# Editing a minibinder against phthalate dioxygenase reductase

The target is phthalate dioxygenase reductase from Actinomycetes, possibly a single domain of it: MSSTKPETTGNGTGNKPFSVYLALSEKEYEVPADKSILKVLEEAGESVISSCQEGTCGTCETPVLSGTVDHRCRVLDDEEREANDTMMICVSRACGNRLELDM

The starting binder: SREIYREILRYLHRLLIKYVKDEKIRAEAIMEFRKYRYDPKKAYEIFEDFVNNHLPNNEEALRYLRILKELVLQ

Predicted structure:
């Protein structure tokens, strides 16, 4: 991901809004450019797991059921990133418009 | 191998968000589990130990143990 994304990024960090669907809760949330998935879900009252919230400890790891992850953590190695089956919801985002999470 | 680890992670995560309210226990379980992301048999043993220590009478957790044991043994 680069900072040259379209102006829809909102805050100059290269972030775009996207939606996340929680398959077990059967709820969908909009994730704005200026909030993490973790923050959106915490504010909505969903049960989430986190510790550092900086993408360095791994405790916010969440299985991904569909959608392409924009990995921004410092925990997952290249093989894990390529697998696209888990993400750190405290910092990572979507490449496209939607992610589906196993929660 | 990667597929097996992923399935164990999915089941562990489901149990943690549904049944484990202590945030420190949740975080420690995930961190310990990640140590074995390339060793699915050990990852299963960590999952089994967690269920036995924290959710020993939880029927959903026991069902997950049976499913995952079959997966790891193949």
């Amino acid at each position: 991901m680069s900072s040259t994304k379209p102006e829809t990024t909102g805050n100059g960090t290269g972030n775009k809004p996207f939606s996340v669907y929680l398959a077990l809760s059967e709820k969908e949330y909009e994730v704005p450019a200026d909030k993490s998935i973790l923050k959106v879900l915490e504010e909505a009252g969903e049960s989430v797991i986190s510790s550092c919230q900086e993408g360095t400890c791994g405790t916010c790891e969440t299985p991904v059921l569909s959608g392409t992850v924009d990995h921004r953590c410092r925990v997952l190695d290249d093989e894990e990133r390529e697998a696209n089956d888990t993400m750190m919801i405290c910092v990572s985002r979507a490449c496209g418009n939607r992610l589906e999470l196993d929660m | 191998s990667r597929e097996i680890y992923r399935e164990i992670l999915r089941y562990l995560h489901r149990l943690l968000i549904k049944y484990v309210k202590d945030e420190k226990i949740r975080a420690e379980a995930i961190m310990e589990f990640r140590k074995y992301r390339y060793d699915p048999k050990k990852a299963y043993e960590i999952f089994e130990d967690f269920v036995n220590n924290h959710l020993p009478n939880n029927e959903e957790a026991l069902r997950y143990l049976r499913i995952l044991k079959e997966l790891v043994l193949q």

All structures and binding outcomes here are computed predictions, and none has been measured.

## 1. What do Ala27Val and Tyr38Thr do together?

Predicted binding is essentially unchanged, so the starting design remains the incumbent. On the binder's second helix, Ala27 rests against the target's Thr59, whereas valine only grazes that area. In the following loop, threonine gives up Tyr38's hydrogen bond to the target's Asp77. Neither original contact looks essential, though paired edits can mask each other.

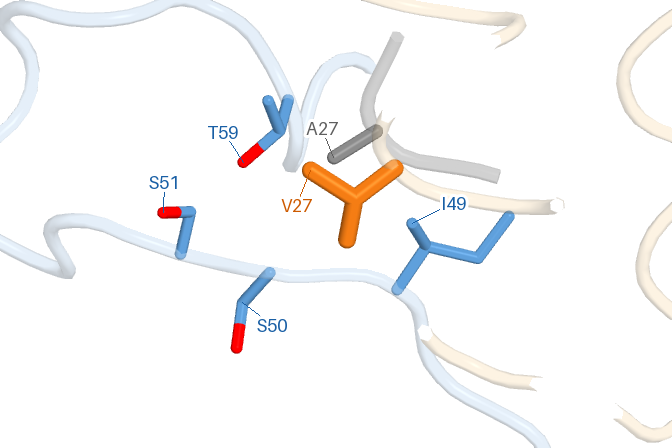
Ala27Val near Ile49, Ser50, Ser51 and Thr59, with the old side chain gray, the new one orange and target residues blue. The close-ups each come from a single predicted structure, whose polar contacts are dashed; the discussion ignores those that don't recur across predictions.

## 2. How does Arg37Gly fare in the loop?

The calculation strongly disfavors it, and it is dropped. Binder Arg37 forms a salt bridge with the target's Glu80. Glycine removes that charge and may loosen the loop. The variant has no reliable modelled pose, so its contacts cannot be read.

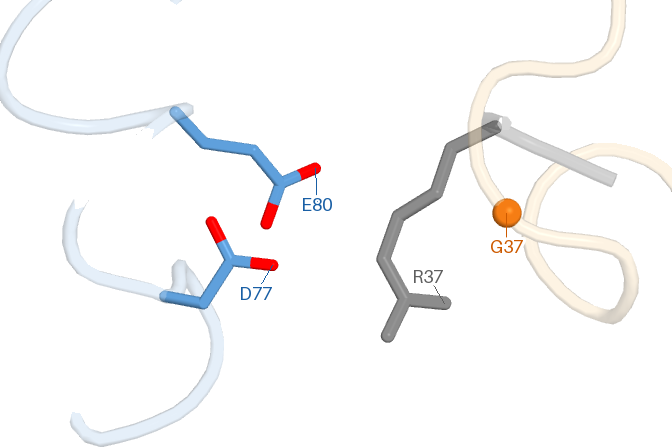
Arg37Gly laid onto the earlier pose, beside the target's Asp77 and Glu80.

## 3. What happens with Arg10His?

This variant is a poorer predicted binder, and the incumbent stays. From the first helix, Arg10 lies against the target's Pro63 and pairs with its Asp102. Histidine, shorter and mostly uncharged, keeps no steady contact, suggesting that this position needs reach or charge.

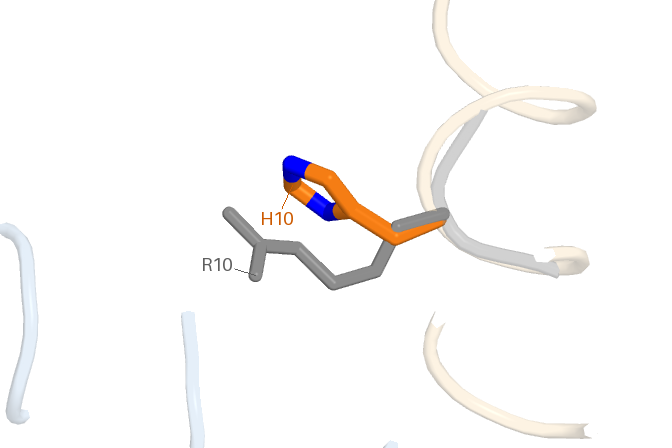
Arg10His, with the old binder laid onto the new pose and no target residue close enough to draw.

## 4. Where do His13Ala and Tyr38Lys lead?

The calculation finds little difference, and neither edit is kept. His13, on the first helix, packs against the target's Thr62, Pro63 and Met103, while alanine merely brushes Ile49. Lys38 replaces tyrosine's hydrogen bond to the target's Asp77 with a salt bridge and also touches Glu80. A gain may offset a loss, or both edits may be harmless.

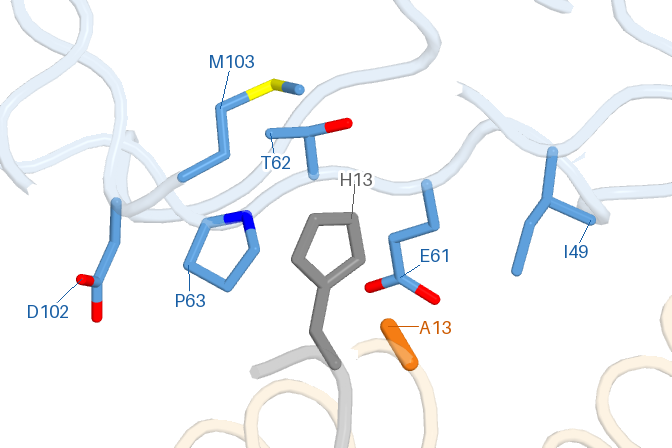
His13Ala among the target's Ile49, Glu61, Thr62, Pro63, Asp102 and Met103.

## 5. What is the effect of Arg2Tyr?

It is predicted to impair binding and is set aside. At the start of the first helix, Arg2 forms salt bridges with the target's Glu80 and Asp85. Tyrosine still leans on Glu80, but a neutral ring cannot pair with these charges, which probably accounts for the decline.

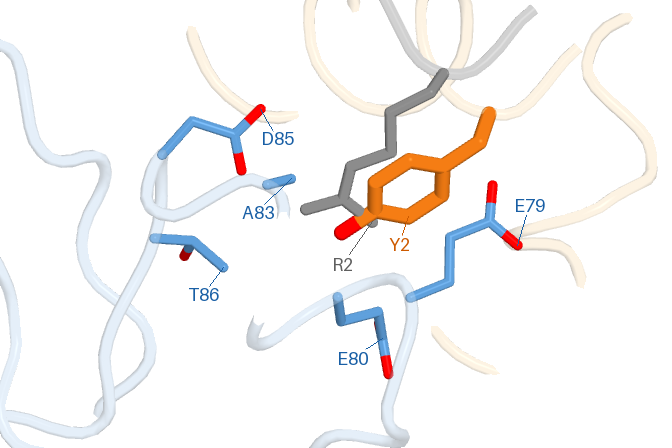
Arg2Tyr near the target's Glu79, Glu80, Ala83, Asp85 and Thr86.

## 6. How does the first helix take Ile17Asn?

The edit is disfavored by the calculation, leaving the incumbent in place. Ile17 packs against the target's Ile49 and Met103, and its backbone hydrogen-bonds to Ser47. Asparagine stays in touch with Ser47 and Ile49 but loses Met103. A short polar side chain seems to cover this greasy patch less well.

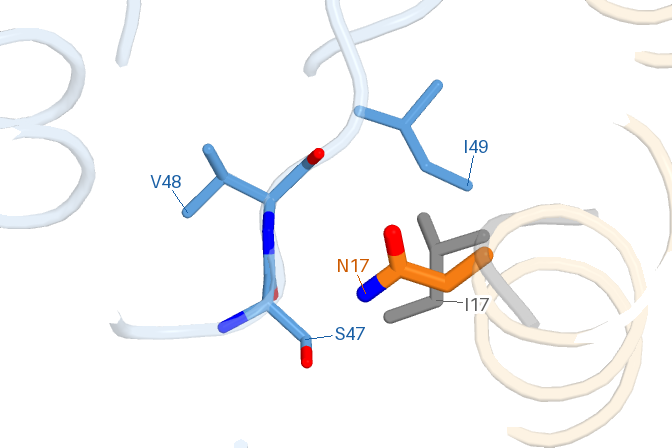
Ile17Asn by the target's Ser47, Val48 and Ile49, with the old binder laid onto the new pose.

## 7. What comes of Arg14Leu?

Predicted binding weakens, so arginine stays. Arg14 extends from the first helix to touch the target's Leu24 and form a salt bridge with Asp102. Leucine holds neither partner, plausibly because it lacks both length and charge.

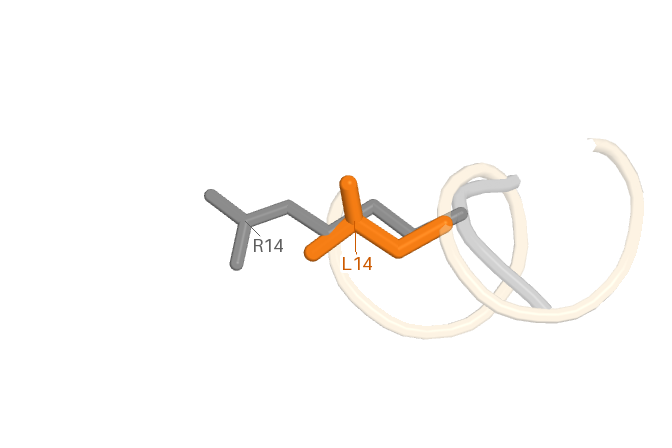
Arg14Leu, with the old binder laid onto the new pose and no target residue near enough to show.

## 8. What does Glu48Arg do on the third helix?

It is predicted to improve binding, and this variant becomes the incumbent. Neither side chain makes steady contact with the target, so the contacts do not explain the gain. Reversing a negative charge might suit the acidic target surface at a distance, but that is conjecture.

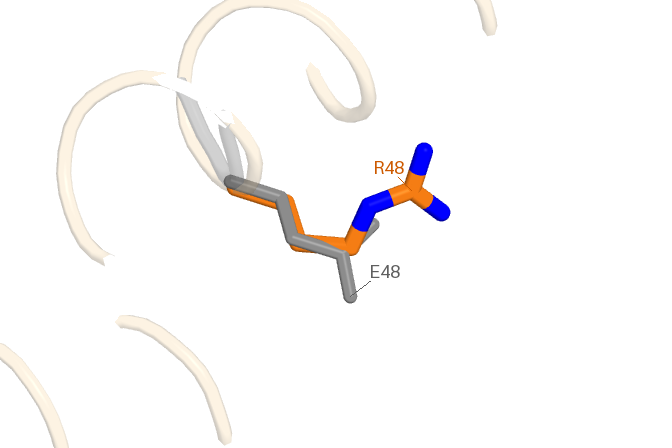
Glu48Arg, with no target residue close enough to draw.

## 9. How does Arg26Glu compare?

It makes a poorer predicted binder than the new incumbent and is discarded. Arg26, on the second helix, hydrogen-bonds to the target's Ser47 and the backbone of Val48, and packs against Ile49. Glutamate keeps only the packing, and binder Ile17 also loses its bond to Ser47. Either the missing bonds or the added negative charge could be responsible.

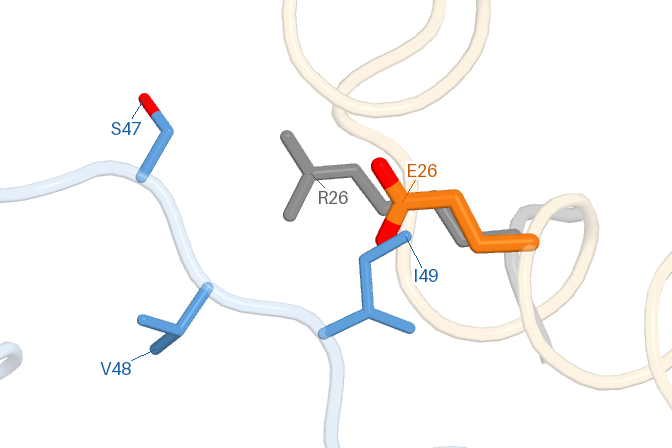
Arg26Glu beside the target's Ser47, Val48 and Ile49.

## 10. And Arg26Gln at the same position?

Predicted binding holds about level, and the incumbent keeps Arg26. Glutamine loses the same hydrogen bonds as glutamate and likewise stays against the target's Ile49. Since the two are similar in shape, the previous step's penalty probably comes from negative charge.

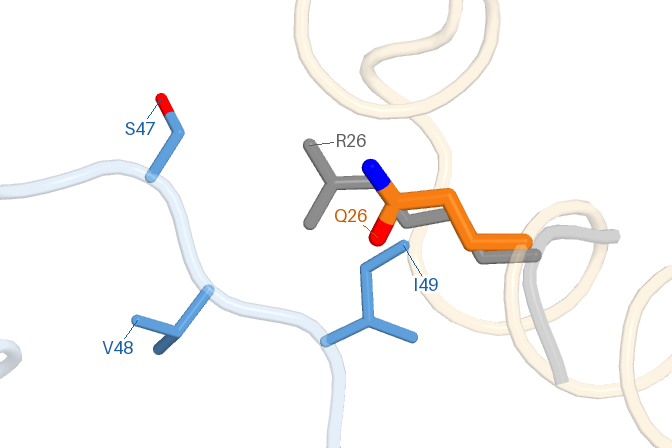
Arg26Gln beside the target's Ser47, Val48 and Ile49.

## 11. What does the loop make of Arg37Met?

The edit is predicted to impair binding severely and is not kept. Methionine hardly reaches the target's Glu80, arginine's salt-bridge partner, and binder Arg34 also loses hold of Glu80 and Val75. With glycine and a long neutral side chain both faring badly, positive charge appears to be what position 37 needs.

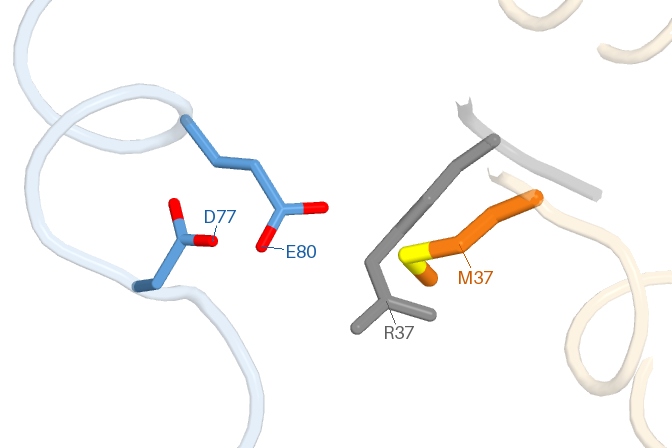
Arg37Met near the target's Asp77 and Glu80.

## 12. What follows from Arg34Glu?

The result is a far poorer predicted binder, so the incumbent stands. From the second helix, Arg34 bridges the target's Glu61 and Glu80 and lies against Val75. The variant yields no dependable pose, but an acid placed between these acids would be expected to repel them.

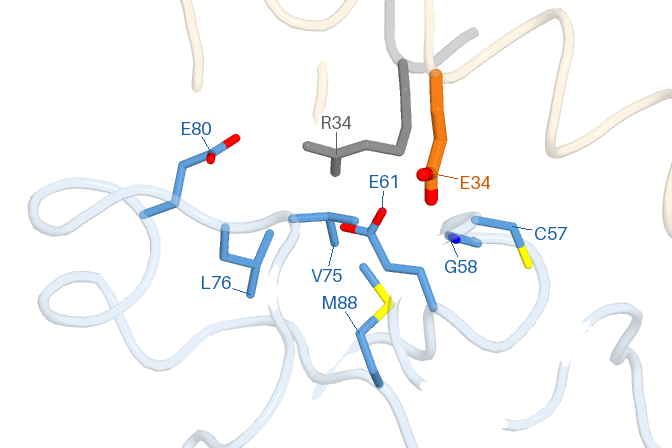
Arg34Glu with target residues including Glu61, Val75, Leu76 and Glu80.

## 13. How does Leu9Phe play out?

The calculation favors it, and it joins Glu48Arg in the incumbent. On the first helix, phenylalanine packs against the same target residues as leucine, Glu61 and Pro63, and its broad ring may cover them better. Binder Arg6 also gains a salt bridge to Glu61 and a hydrogen bond to Thr86, while Arg2 loses its bridge to Glu80, so some benefit may be indirect.

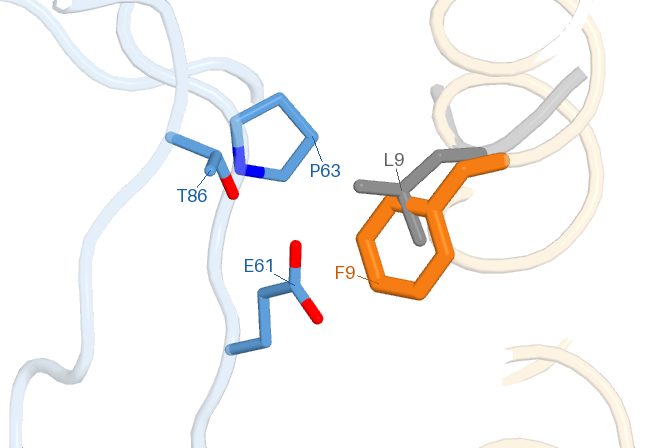
Leu9Phe near the target's Glu61, Pro63 and Thr86.

## 14. What changes with Ile30Met?

This variant is a better predicted binder and takes over as incumbent. Ile30, on the second helix, sits against the target's Ile49 and Thr59. Methionine keeps both and extends to Glu61, while binder Arg34 gains a hydrogen bond to the backbone of Val75. A longer, more flexible side chain seems to follow this surface better.

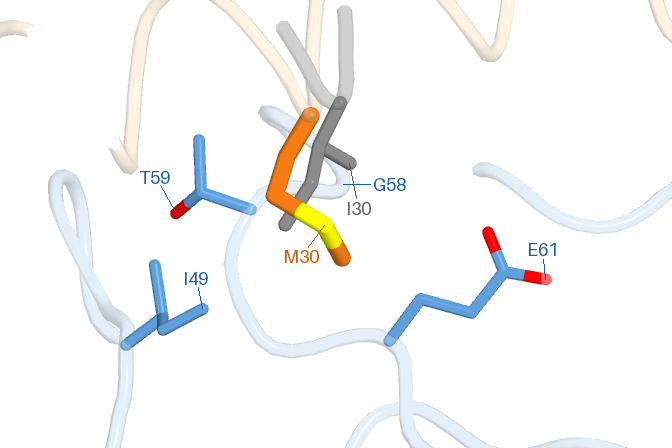
Ile30Met against the target's Ile49, Gly58, Thr59 and Glu61.

## 15. What is the outcome of Arg26Ala?

The calculation barely distinguishes it from the incumbent, which stays. Alanine gives up the hydrogen bonds to the target's Ser47 and Val48 but still touches Ile49. As with glutamine, those bonds appear dispensable, and only the negatively charged replacement has carried a predicted cost.

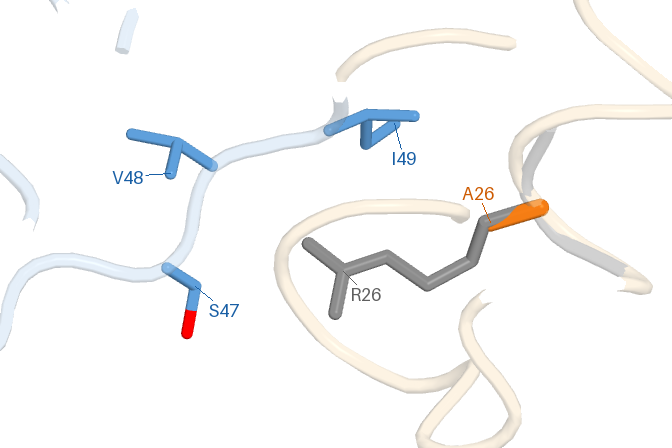
Arg26Ala beside the target's Ser47, Val48 and Ile49.

## 16. How do Ile17Arg and Phe33Met fare together?

The pair is predicted to improve binding, and both edits enter the incumbent. Arg17 preserves isoleucine's contacts with the target's Ser47, Ile49 and Met103, adding packing against Ser47 and a hydrogen bond to the backbone of Asp102. Unlike asparagine, it has a long carbon stem that can cover the greasy patch. Position 33, on the second helix, has no steady target contact before or after. Arg17 offers the more visible explanation, but neither edit is tested alone.

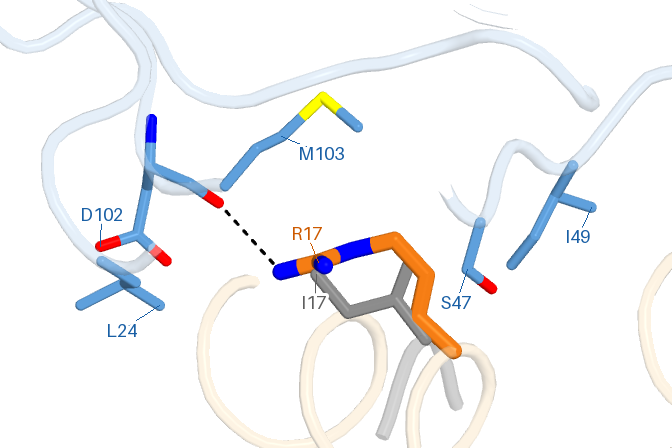
Ile17Arg among the target's Leu24, Ser47, Ile49, Asp102 and Met103.

## 17. What do Arg2Tyr and Met31Trp do in combination?

They are heavily disfavored by the calculation, and both are dropped. Tyr2 trades arginine's salt bridge to the target's Asp85 for a hydrogen bond and shifts from Ala83 to Glu80. On the second helix, Trp31 keeps methionine's contact with the target's Thr59 and hydrogen-bonds to the backbone of Cys57, but binder Met30 loses Ile49. Arg2Tyr is disfavored alone in step 5 and the bulky tryptophan may add to the cost, though their shares cannot be separated here.

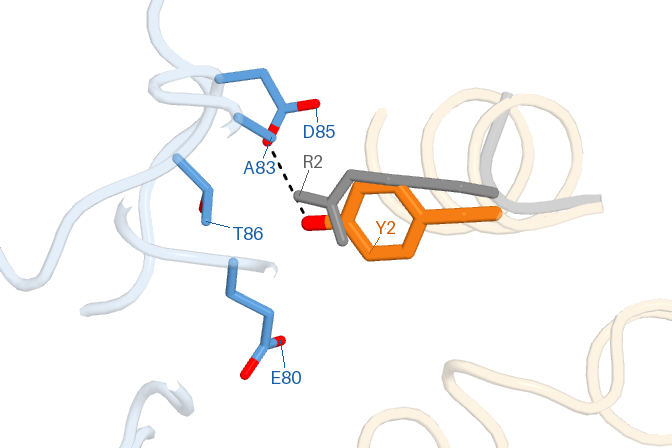
Arg2Tyr near the target's Glu80, Ala83, Asp85 and Thr86.

## What does this target want from a binder?

The best design comes from step 16 and carries Leu9Phe, Ile17Arg, Ile30Met, Phe33Met and Glu48Arg. It is a far better predicted binder than the start, with a confidently modelled interface.

Its sequence: SREIYREIFRYLHRLLRKYVKDEKIRAEAMMEMRKYRYDPKKAYEIFRDFVNNHLPNNEEALRYLRILKELVLQ

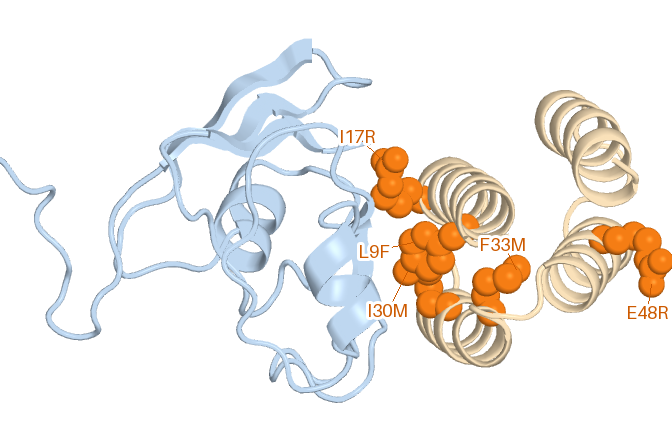
The final complex, with the target pale blue, the binder pale orange and side chains that differ from the start as orange spheres.

Above all, the predictions favor long, positively charged side chains facing the target's acids. Binder Arg34 pairs with Glu61 and Glu80, and Arg37 with Asp77 and Glu80; replacing either brings a large predicted loss. Arginine is also preferred at position 2, by the target's Asp85, at 10, by Pro63, and at 14, by Asp102.

For packing, the calculation favors an aromatic ring at binder position 9 over the target's Pro63, and flexible methionine at 30 across Ile49 and Thr59. Position 17 seems to need enough hydrocarbon to reach both Ile49 and Met103. Arg48 is favored without a steady contact, and positions 13, 27 and 38 look tolerant, though only in paired edits.

Position 26 accepts neutral side chains with little predicted change. The predictions argue against acids at 26 or 34, a short polar residue at 17, tyrosine at 2 with or without tryptophan at 31, and taking the charge off the arginines that face the target's acids.